# A minibinder interface on an SDR family oxidoreductase

A phenylalanine on a strand of the target lies at the centre of this site, contacted by both a helix and a strand of the binder. The target is an SDR family NAD(P)-dependent oxidoreductase from Pseudomonadota, possibly a single domain of it, and the binder is an 85-residue miniprotein. All structures and changes in binding described here are computed, and none has been checked by experiment.

Target sequence: MTMTYDFSGQVALVTGSASGMGLAAARAFANAGASVALADIRADVLDAATQELAAAGHRVIGLAGDISDEAYVKSLVEQTVKTFGRLDAAFNNAGIQTPAVETADVSSEVFDHINAINLRGVWLCMKYELRMK

Starting binder sequence: DSIAEKFAENLLRIFQELRKRVDDEDVDAFISAVNGGSLDSDGDFAVSDDGDYDDTAHAVITDDDGDSLVLTLTFVDGEFYLYKV

Folding the sequences together gives this model.
């Protein structure tokens, strides 16, 4: 095996991490020795994913919330650093799928909701991740 | 889940390699190599029969001096593309 990674002593934050590619990333960071903060809007799914990693012996916390909520994002980053002492790696993966409809049929409300998560929410994550060293 | 696992391996490789680089020139060289298809992972993903794993995400990578690199990552047809923010 030539593809082993060592993140011992490092802290990773992964959003959209309750399932799919985000969970795969969170698990890989944990397997590589990182402490991991998992974030997802789906509290039940996140709790299950977090408990799976904890049961495997990993140092993990799960913090459910909506990345479009600035107070949540600020608290997410602050609690990650408070719990683990640092933040070295952030994978800002959270997002919502665009609807499978013609562009002209996307309502303004749906468009605004997509951008509140996929644009503003991601920017909020980077804002606080960059401020908390 | 082998696709997700390979995605995660390549992602960790990107984080580890960029965190090690101290000079902007070394960072730019690694980014250019990834975007040119030279990520050394044996990590050409098998394209799944049922779909593309097209995604866009962002990474913040912070070194021991507290300096941060911010990237947009796109993943198209099994390949990562990296763009400095």

The binder's first helix lays Phe7, Leu11, Leu12 and Phe15 across a hydrophobic target surface that includes the central Phe91, along with Tyr5, Met21, Phe29 and the target's own Phe7. The binder's first strand pairs with the target backbone, with His58, Val60 and Thr62 hydrogen-bonding to target Asn92, Ala90 and Asp88, respectively.

Substitutions are always in the binder. Each candidate is built on and compared with the parent sequence, meaning the best design up to that point.

## The helix face and the paired strand

Candidate 1 combines p.Leu11Trp in the helix with p.Val60Ala in the first strand, and is predicted to bind much more weakly. Tryptophan rests on target Phe91 as leucine does. Alanine keeps the backbone bond to target Ala90 but no longer reaches Leu130, while binder Phe7 loses target Phe91. Crowding around that ring or thinner hydrophobic cover beside the strand could be responsible, and neither substitution is kept.

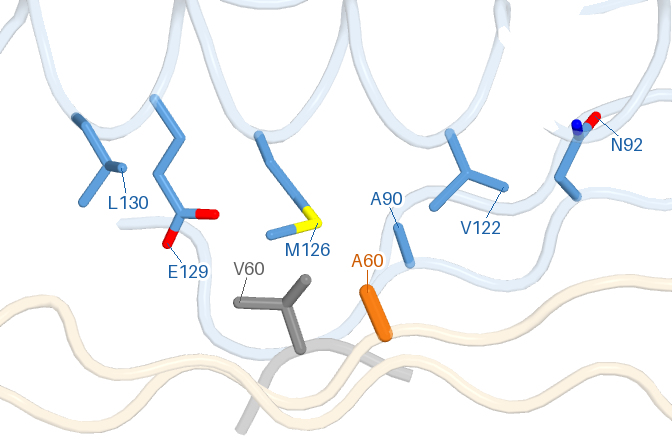
The p.Val60Ala site, with the old side chain in gray, the new one in orange and target residues, including Ala90, Met126 and Leu130, in blue. The close-ups each come from a single predicted structure, whose polar contacts are dashed; the text goes by what most predictions agree on, which may be fewer bonds.

Candidate 2, carrying p.Phe15Met and p.Asp40Glu, comes out behind in the prediction. Binder Phe15 spans target Phe7, Phe29, Ala89, Ala90 and Phe91, of which methionine retains only Phe29 and Ala89. Loop position 40 has no lasting target contact with either side chain. The flexible methionine is therefore the likelier cause, although it is not tested alone.

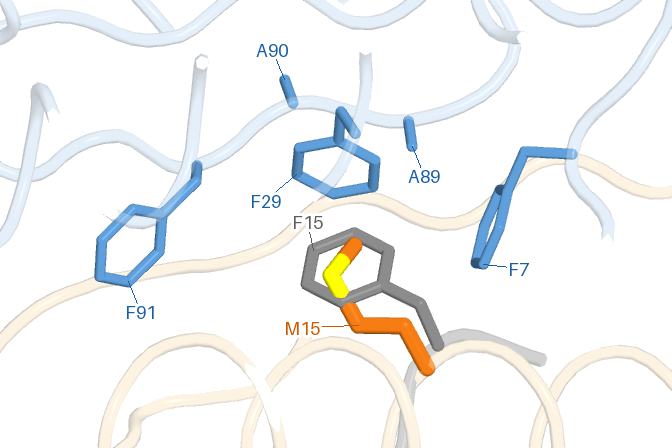
The p.Phe15Met site with target Phe7, Phe29, Ala89, Ala90 and Phe91.

In candidate 3, p.Gln16Val with p.Val60Asn is expected to reduce affinity sharply. On the helix, Val16 stays against target Tyr5 and Phe7 but cannot make glutamine's hydrogen bond to the Asp6 backbone. Asn60 trades the nonpolar contact with target Leu130 for a hydrogen bond to Glu129, and binder Arg19 loses its salt bridge to target Asp88. A polar amide may be a poor replacement for valine beside a leucine, even when it finds a partner.

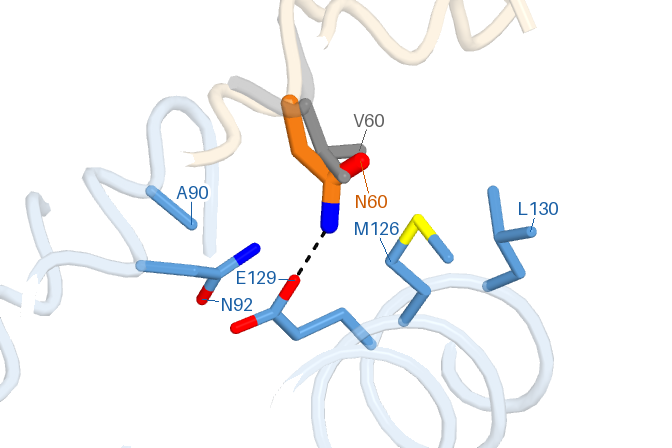
The p.Val60Asn site with target Ala90, Glu129 and Leu130.

Candidate 4 introduces p.Ala4Arg and p.Arg13Gly in the helix, leaving predicted affinity about the same. Arg4 lies against target Gly20 and Met21, where alanine only grazes the surface, while Gly13 gives up most of arginine's contact with target Tyr5. The gain and loss may cancel, or both may be minor. The starting design remains the parent sequence.

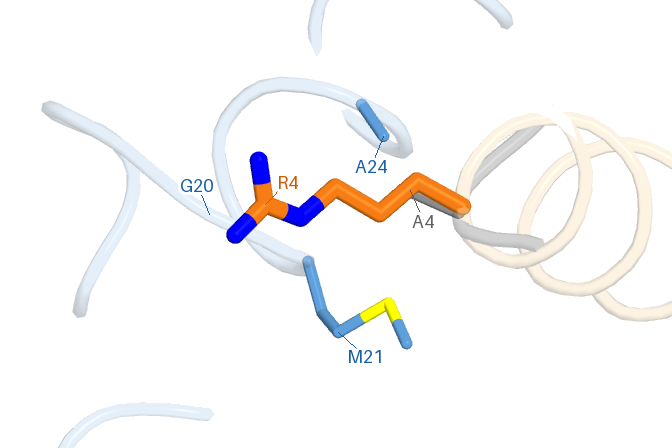
The p.Ala4Arg site with target Gly20, Met21 and Ala24.

## The strands and the neighbouring aromatic patch

Candidate 5 has p.Thr62Ile alone and is predicted to bind more tightly. This strand position keeps its backbone bond and packing with target Asp88, and loses contact with Lys133. Isoleucine preserves the beta-branched shape that suits a strand, but no new contact explains the gain. This candidate becomes the parent sequence.

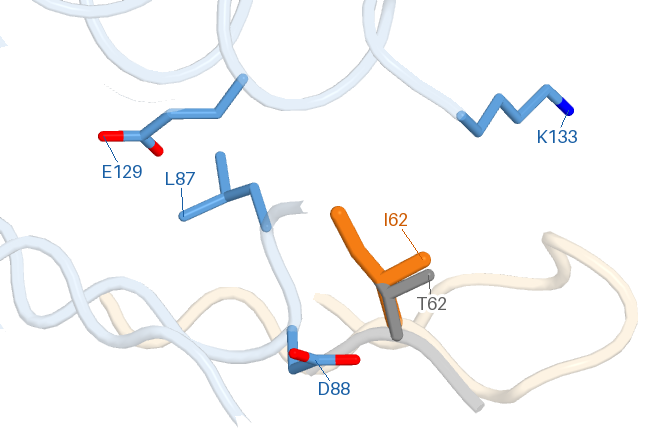
The p.Thr62Ile site with target Leu87, Asp88, Glu129 and Lys133.

With p.Phe15Ile and p.His58Thr, candidate 6 is predicted to bind more weakly. Ile15 holds target Phe7, Phe29 and Ala89 but falls short of Ala90 and Phe91. On the strand, Thr58 still hydrogen-bonds to target Asn92 and touches Val122 and Met126. Other contacts lapse, including that of binder Phe75 with target Met21. Reduced packing may explain the result, but neither substitution is isolated, and the pair is dropped.

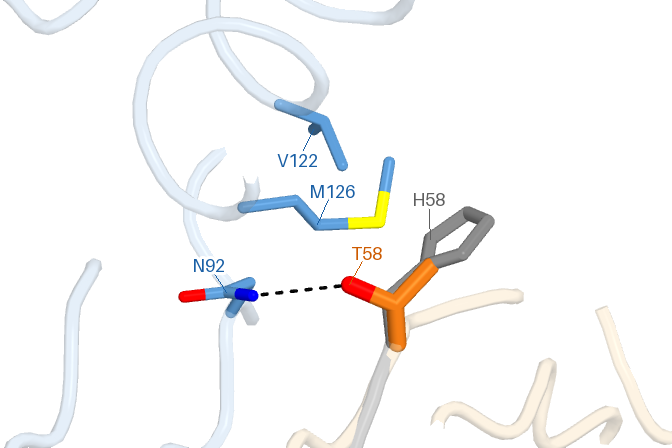
The p.His58Thr site with target Asn92, Val122 and Met126.

Candidate 7 pairs p.Asp55Leu with p.His58Thr and comes out ahead in the prediction. Asp55, on the first strand, only skims target Met21, Phe91 and Asn93, whereas leucine settles against Met21. Thr58 keeps the backbone pairing with target Asn92 and the contact with Met126, though not Val122. Replacing a carboxylate with a hydrocarbon beside methionine is a plausible source of the gain, but the credit belongs to the pair. Both join Ile62 in the parent sequence.

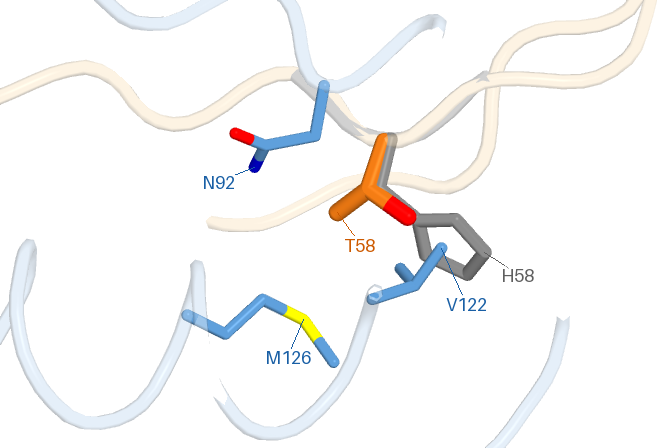
Target Asn92, Val122 and Met126 around p.His58Thr.

In candidate 8, the second-strand substitutions p.Ser68Val and p.Leu73Phe are expected to reduce affinity. Val68 engages target Leu130 and Lys133, where serine only brushes Leu130, but binder Val70 loses its own hold on that leucine. Phe73 does not maintain even the faint contact of Leu73 with target Phe91. The added hydrophobic bulk may simply displace existing packing or disturb the binder's fold.

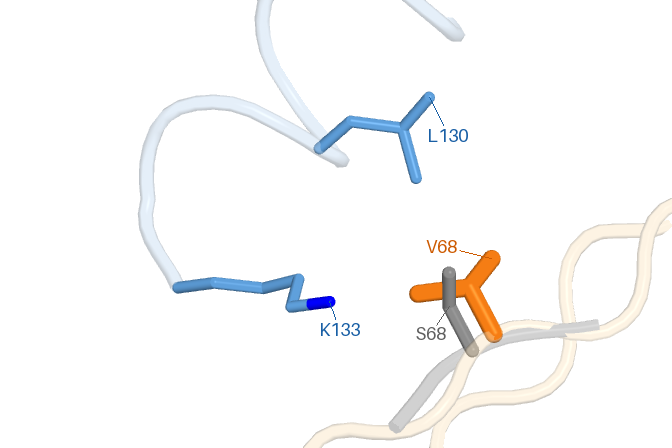
The p.Ser68Val site with target Leu130 and Lys133.

Candidate 9 carries p.Phe15Ile by itself and comes out level in the prediction. Isoleucine keeps target Phe7 and Phe29 while losing Ala89, Ala90 and Phe91. Added contacts may compensate, including a bond from binder Gln16 to the target Asp6 backbone. An aromatic ring at position 15 thus appears dispensable in this parent sequence, which cautions against blaming isoleucine alone for candidate 6. Phe15 is retained.

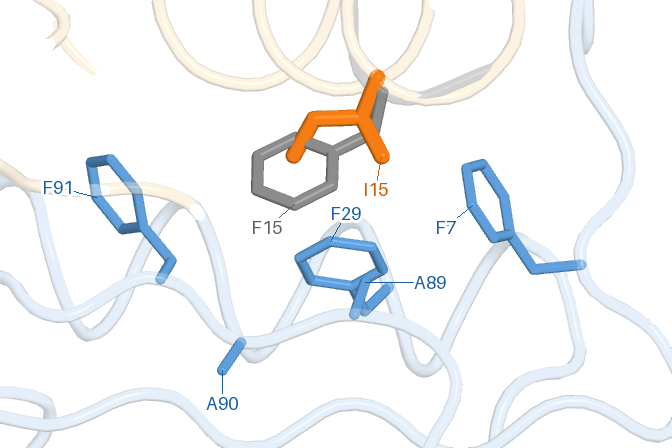
The p.Phe15Ile site with target Phe7, Phe29, Ala89, Ala90 and Phe91.

## Around target Met21 and Arg86

Weaker binding is predicted for candidate 10, which combines p.Tyr53Glu and p.Ala59Gly. The loop residue Tyr53 leans on target Met21, which glutamate hardly reaches. Position 59 has only a marginal contact with target Ala90 either way, and binder Phe15 loses target Phe91. A charge is probably a poor match for methionine, and glycine may loosen the strand, but these effects cannot be separated here.

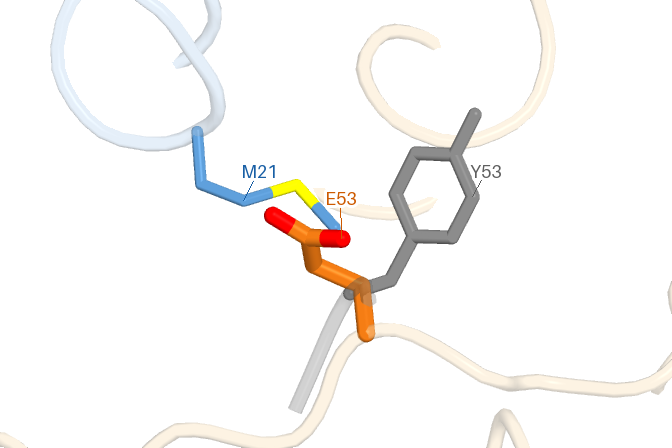
The p.Tyr53Glu site with target Met21.

Candidate 11 makes the single helix substitution p.Phe7Tyr and comes out behind in the prediction. Either ring contacts target Met21 and Phe91, but with tyrosine present, binder Phe75 loses target Met21. The only chemical difference is a hydroxyl, which suggests that this nonpolar cluster accommodates the polar group poorly.

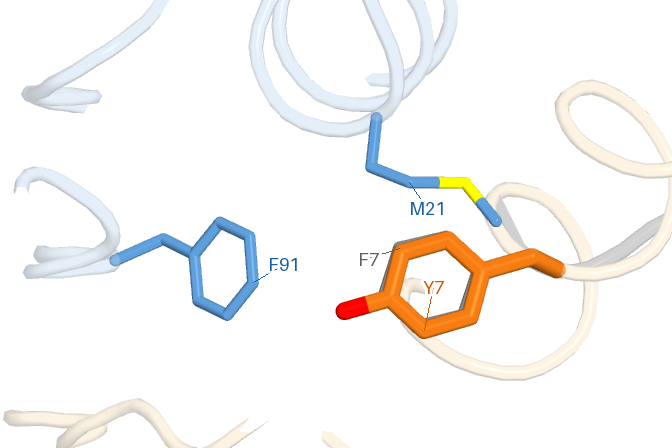
The p.Phe7Tyr site with target Met21 and Phe91.

Candidate 12, with p.Phe7Leu and p.Asp64Gln, is predicted to bind far more weakly. The binder shifts on the target, and Leu7 meets target Phe7 and Gln10 in place of Met21 and Phe91. Loop residue 64 exchanges its salt bridge with target Arg86 for a hydrogen bond to the Leu87 backbone. Binder Arg19 also loses its salt bridge to target Asp88, and binder Tyr53 leaves target Met21. The ring, the charge or both may help hold the original orientation.

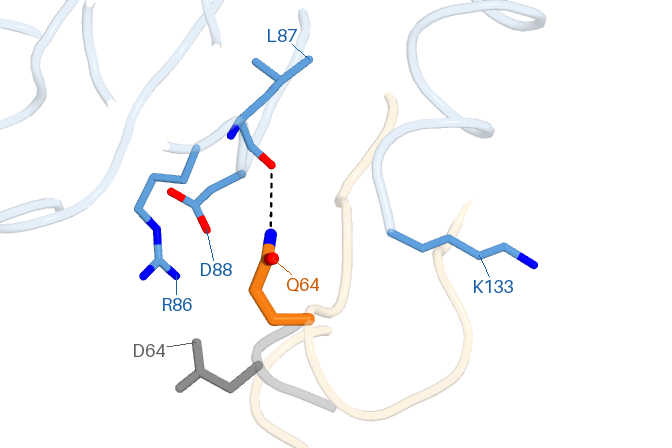
The p.Asp64Gln site with target Arg86, Leu87, Asp88 and Lys133.

## The rim and positions outside the contact surface

Predicted affinity is essentially unchanged by p.Gln16Ala in candidate 13. Alanine touches target Tyr5 and Phe7 just as glutamine does, and binder Glu17 gains a hydrogen bond to target Tyr5. The amide at position 16 seems unnecessary, which points toward position 60 as the problem in candidate 3, though valine suits a helix less well than alanine does. The parent sequence keeps Gln16.

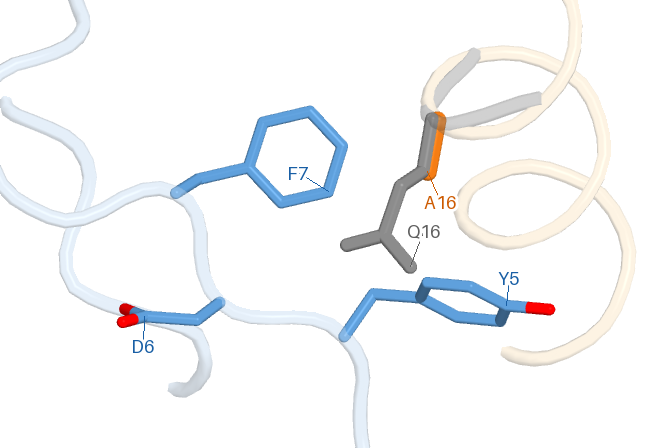
The p.Gln16Ala site with target Tyr5, Asp6 and Phe7.

Candidate 14 places p.Val76Glu in the second strand and is predicted to bind about as well as the parent sequence. Neither side chain makes a persistent target contact, so the new charge probably has little to act on across the interface. It is not carried forward.

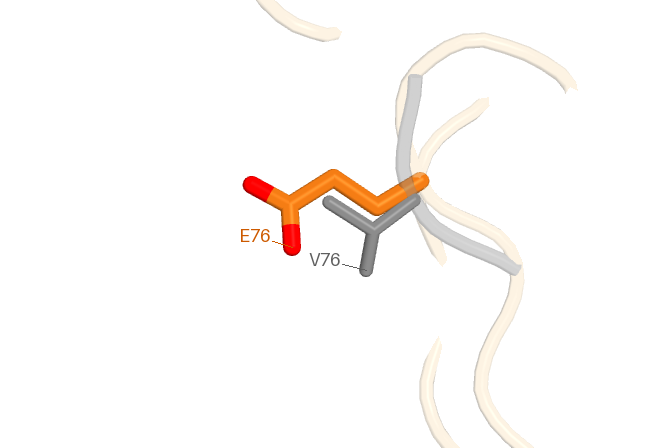
The p.Val76Glu site, with no target residue near enough to be drawn.

For p.Asp52Asn, candidate 15, the prediction is roughly a tie. This loop residue adjoins binder Tyr53 but does not itself engage the target, whether as acid or amide. Its charge appears unimportant, and the parent sequence stands.

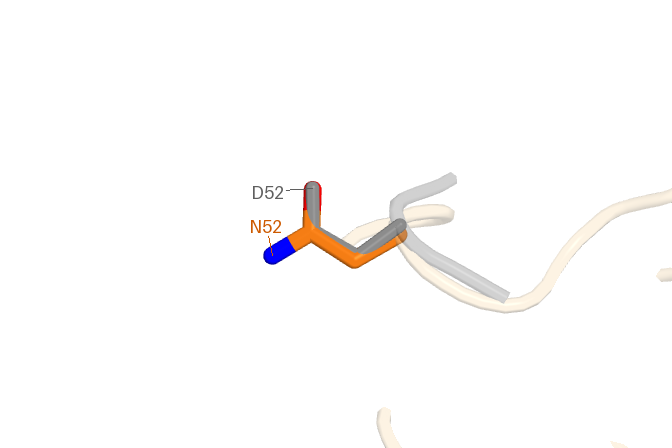
The p.Asp52Asn site, with no target residue within drawing range.

## The hydrophobic centre and the strand's end

Together, p.Phe7Trp and p.Phe75Ala in candidate 16 are expected to reduce affinity. Trp7 preserves the contacts with target Met21 and Phe91, while trimming second-strand Phe75 to alanine removes its contact with target Met21. The larger ring apparently does not make up for the missing one, and may bring a cost of its own.

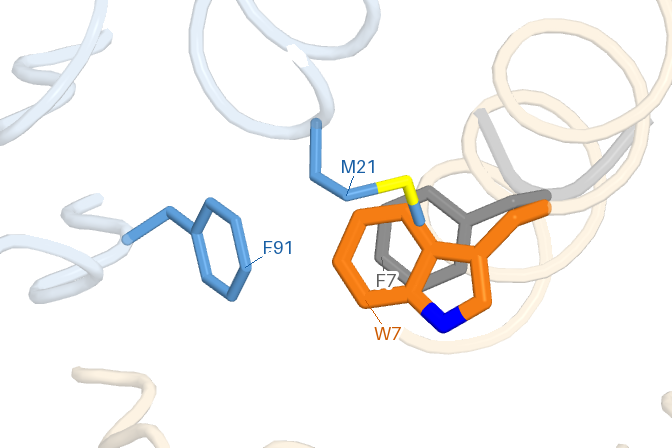
The p.Phe7Trp site with target Met21 and Phe91.

Candidate 17 has only p.Phe15Asp and comes out far behind in the prediction. Aspartate touches target Phe7 but loses Phe29, Ala89, Ala90 and Phe91. Nearby, binder Arg19 gives up its salt bridge to target Asp88 and forms hydrogen bonds instead. Since isoleucine sheds contacts here at little predicted cost, the likely penalty is placing a short, charged side chain in a hydrophobic patch.

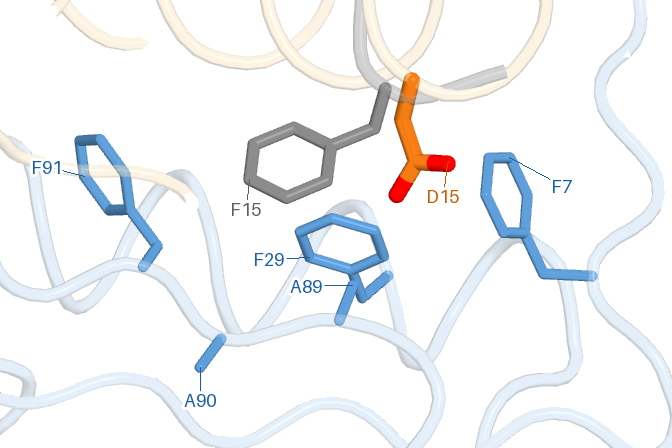
The p.Phe15Asp site with target Phe7, Phe29, Ala89, Ala90 and Phe91.

Candidate 18 is the reversion p.Ile62Thr, with no appreciable change in expected affinity. The backbone bond to target Asp88 persists, while binder Thr58 and Val60 pick up contacts with target Val122 and Met126, respectively. The advantage of isoleucine in candidate 5 may therefore depend on the rest of the strand, which has since changed. Ile62 stays.

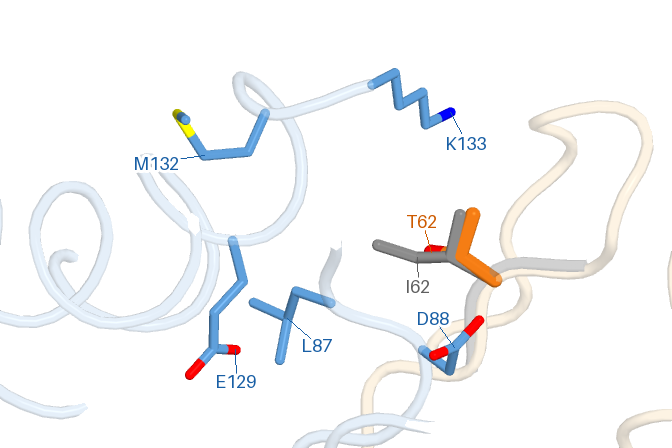
The p.Ile62Thr site with target Leu87, Asp88, Glu129, Met132 and Lys133.

## The whole interface

The best design overall is candidate 7, which carries p.Asp55Leu, p.His58Thr and p.Thr62Ile. It is predicted to bind more tightly than the starting design, and its interface is modelled with confidence.

Final binder sequence: DSIAEKFAENLLRIFQELRKRVDDEDVDAFISAVNGGSLDSDGDFAVSDDGDYDLTATAVIIDDDGDSLVLTLTFVDGEFYLYKV

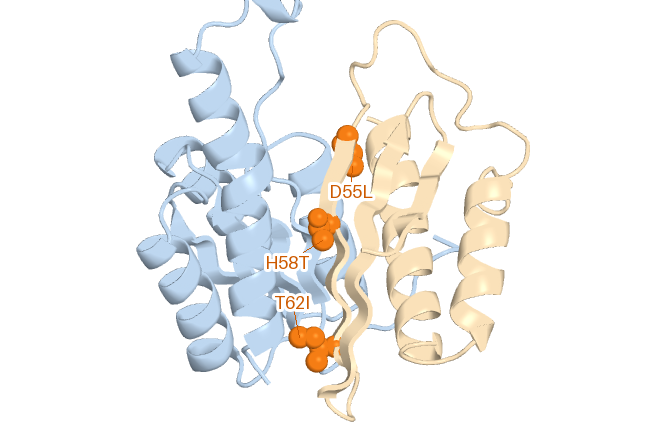
The final complex, with the target in pale blue, the binder in pale orange and the side chains that differ from the start as orange spheres.

The predictions favor a hydrophobic helix face next to a strand whose positions 58, 60 and 62 pair with the backbone of target Asn92, Ala90 and Asp88. On the helix, phenylalanine is the preferred residue at binder position 7, against target Met21 and Phe91, although only tyrosine is compared with it in isolation. Position 15 calls for a nonpolar side chain that reaches target Phe7 and Phe29, with phenylalanine or, in the final background, isoleucine serving. Binder Leu11 and Leu12 complete this face.

Around target Met21, the favored design gathers binder Tyr53, Leu55 and Phe75. Along the strand it has Thr58, which is supported only together with Leu55, and Val60, whose replacements both occur in pairs predicted to bind much more weakly. Position 62 accepts isoleucine or threonine in this design. At the edge, binder Arg19 and Asp64 keep their salt bridges with target Asp88 and Arg86.

The predictions argue most clearly against aspartate at binder position 15 and tyrosine at position 7. Less directly, they discourage a smaller or polar residue at 60 and removal of the rings at 53 and 75. Positions 16, 52 and 76 tolerate the substitutions tried, with no predicted gain.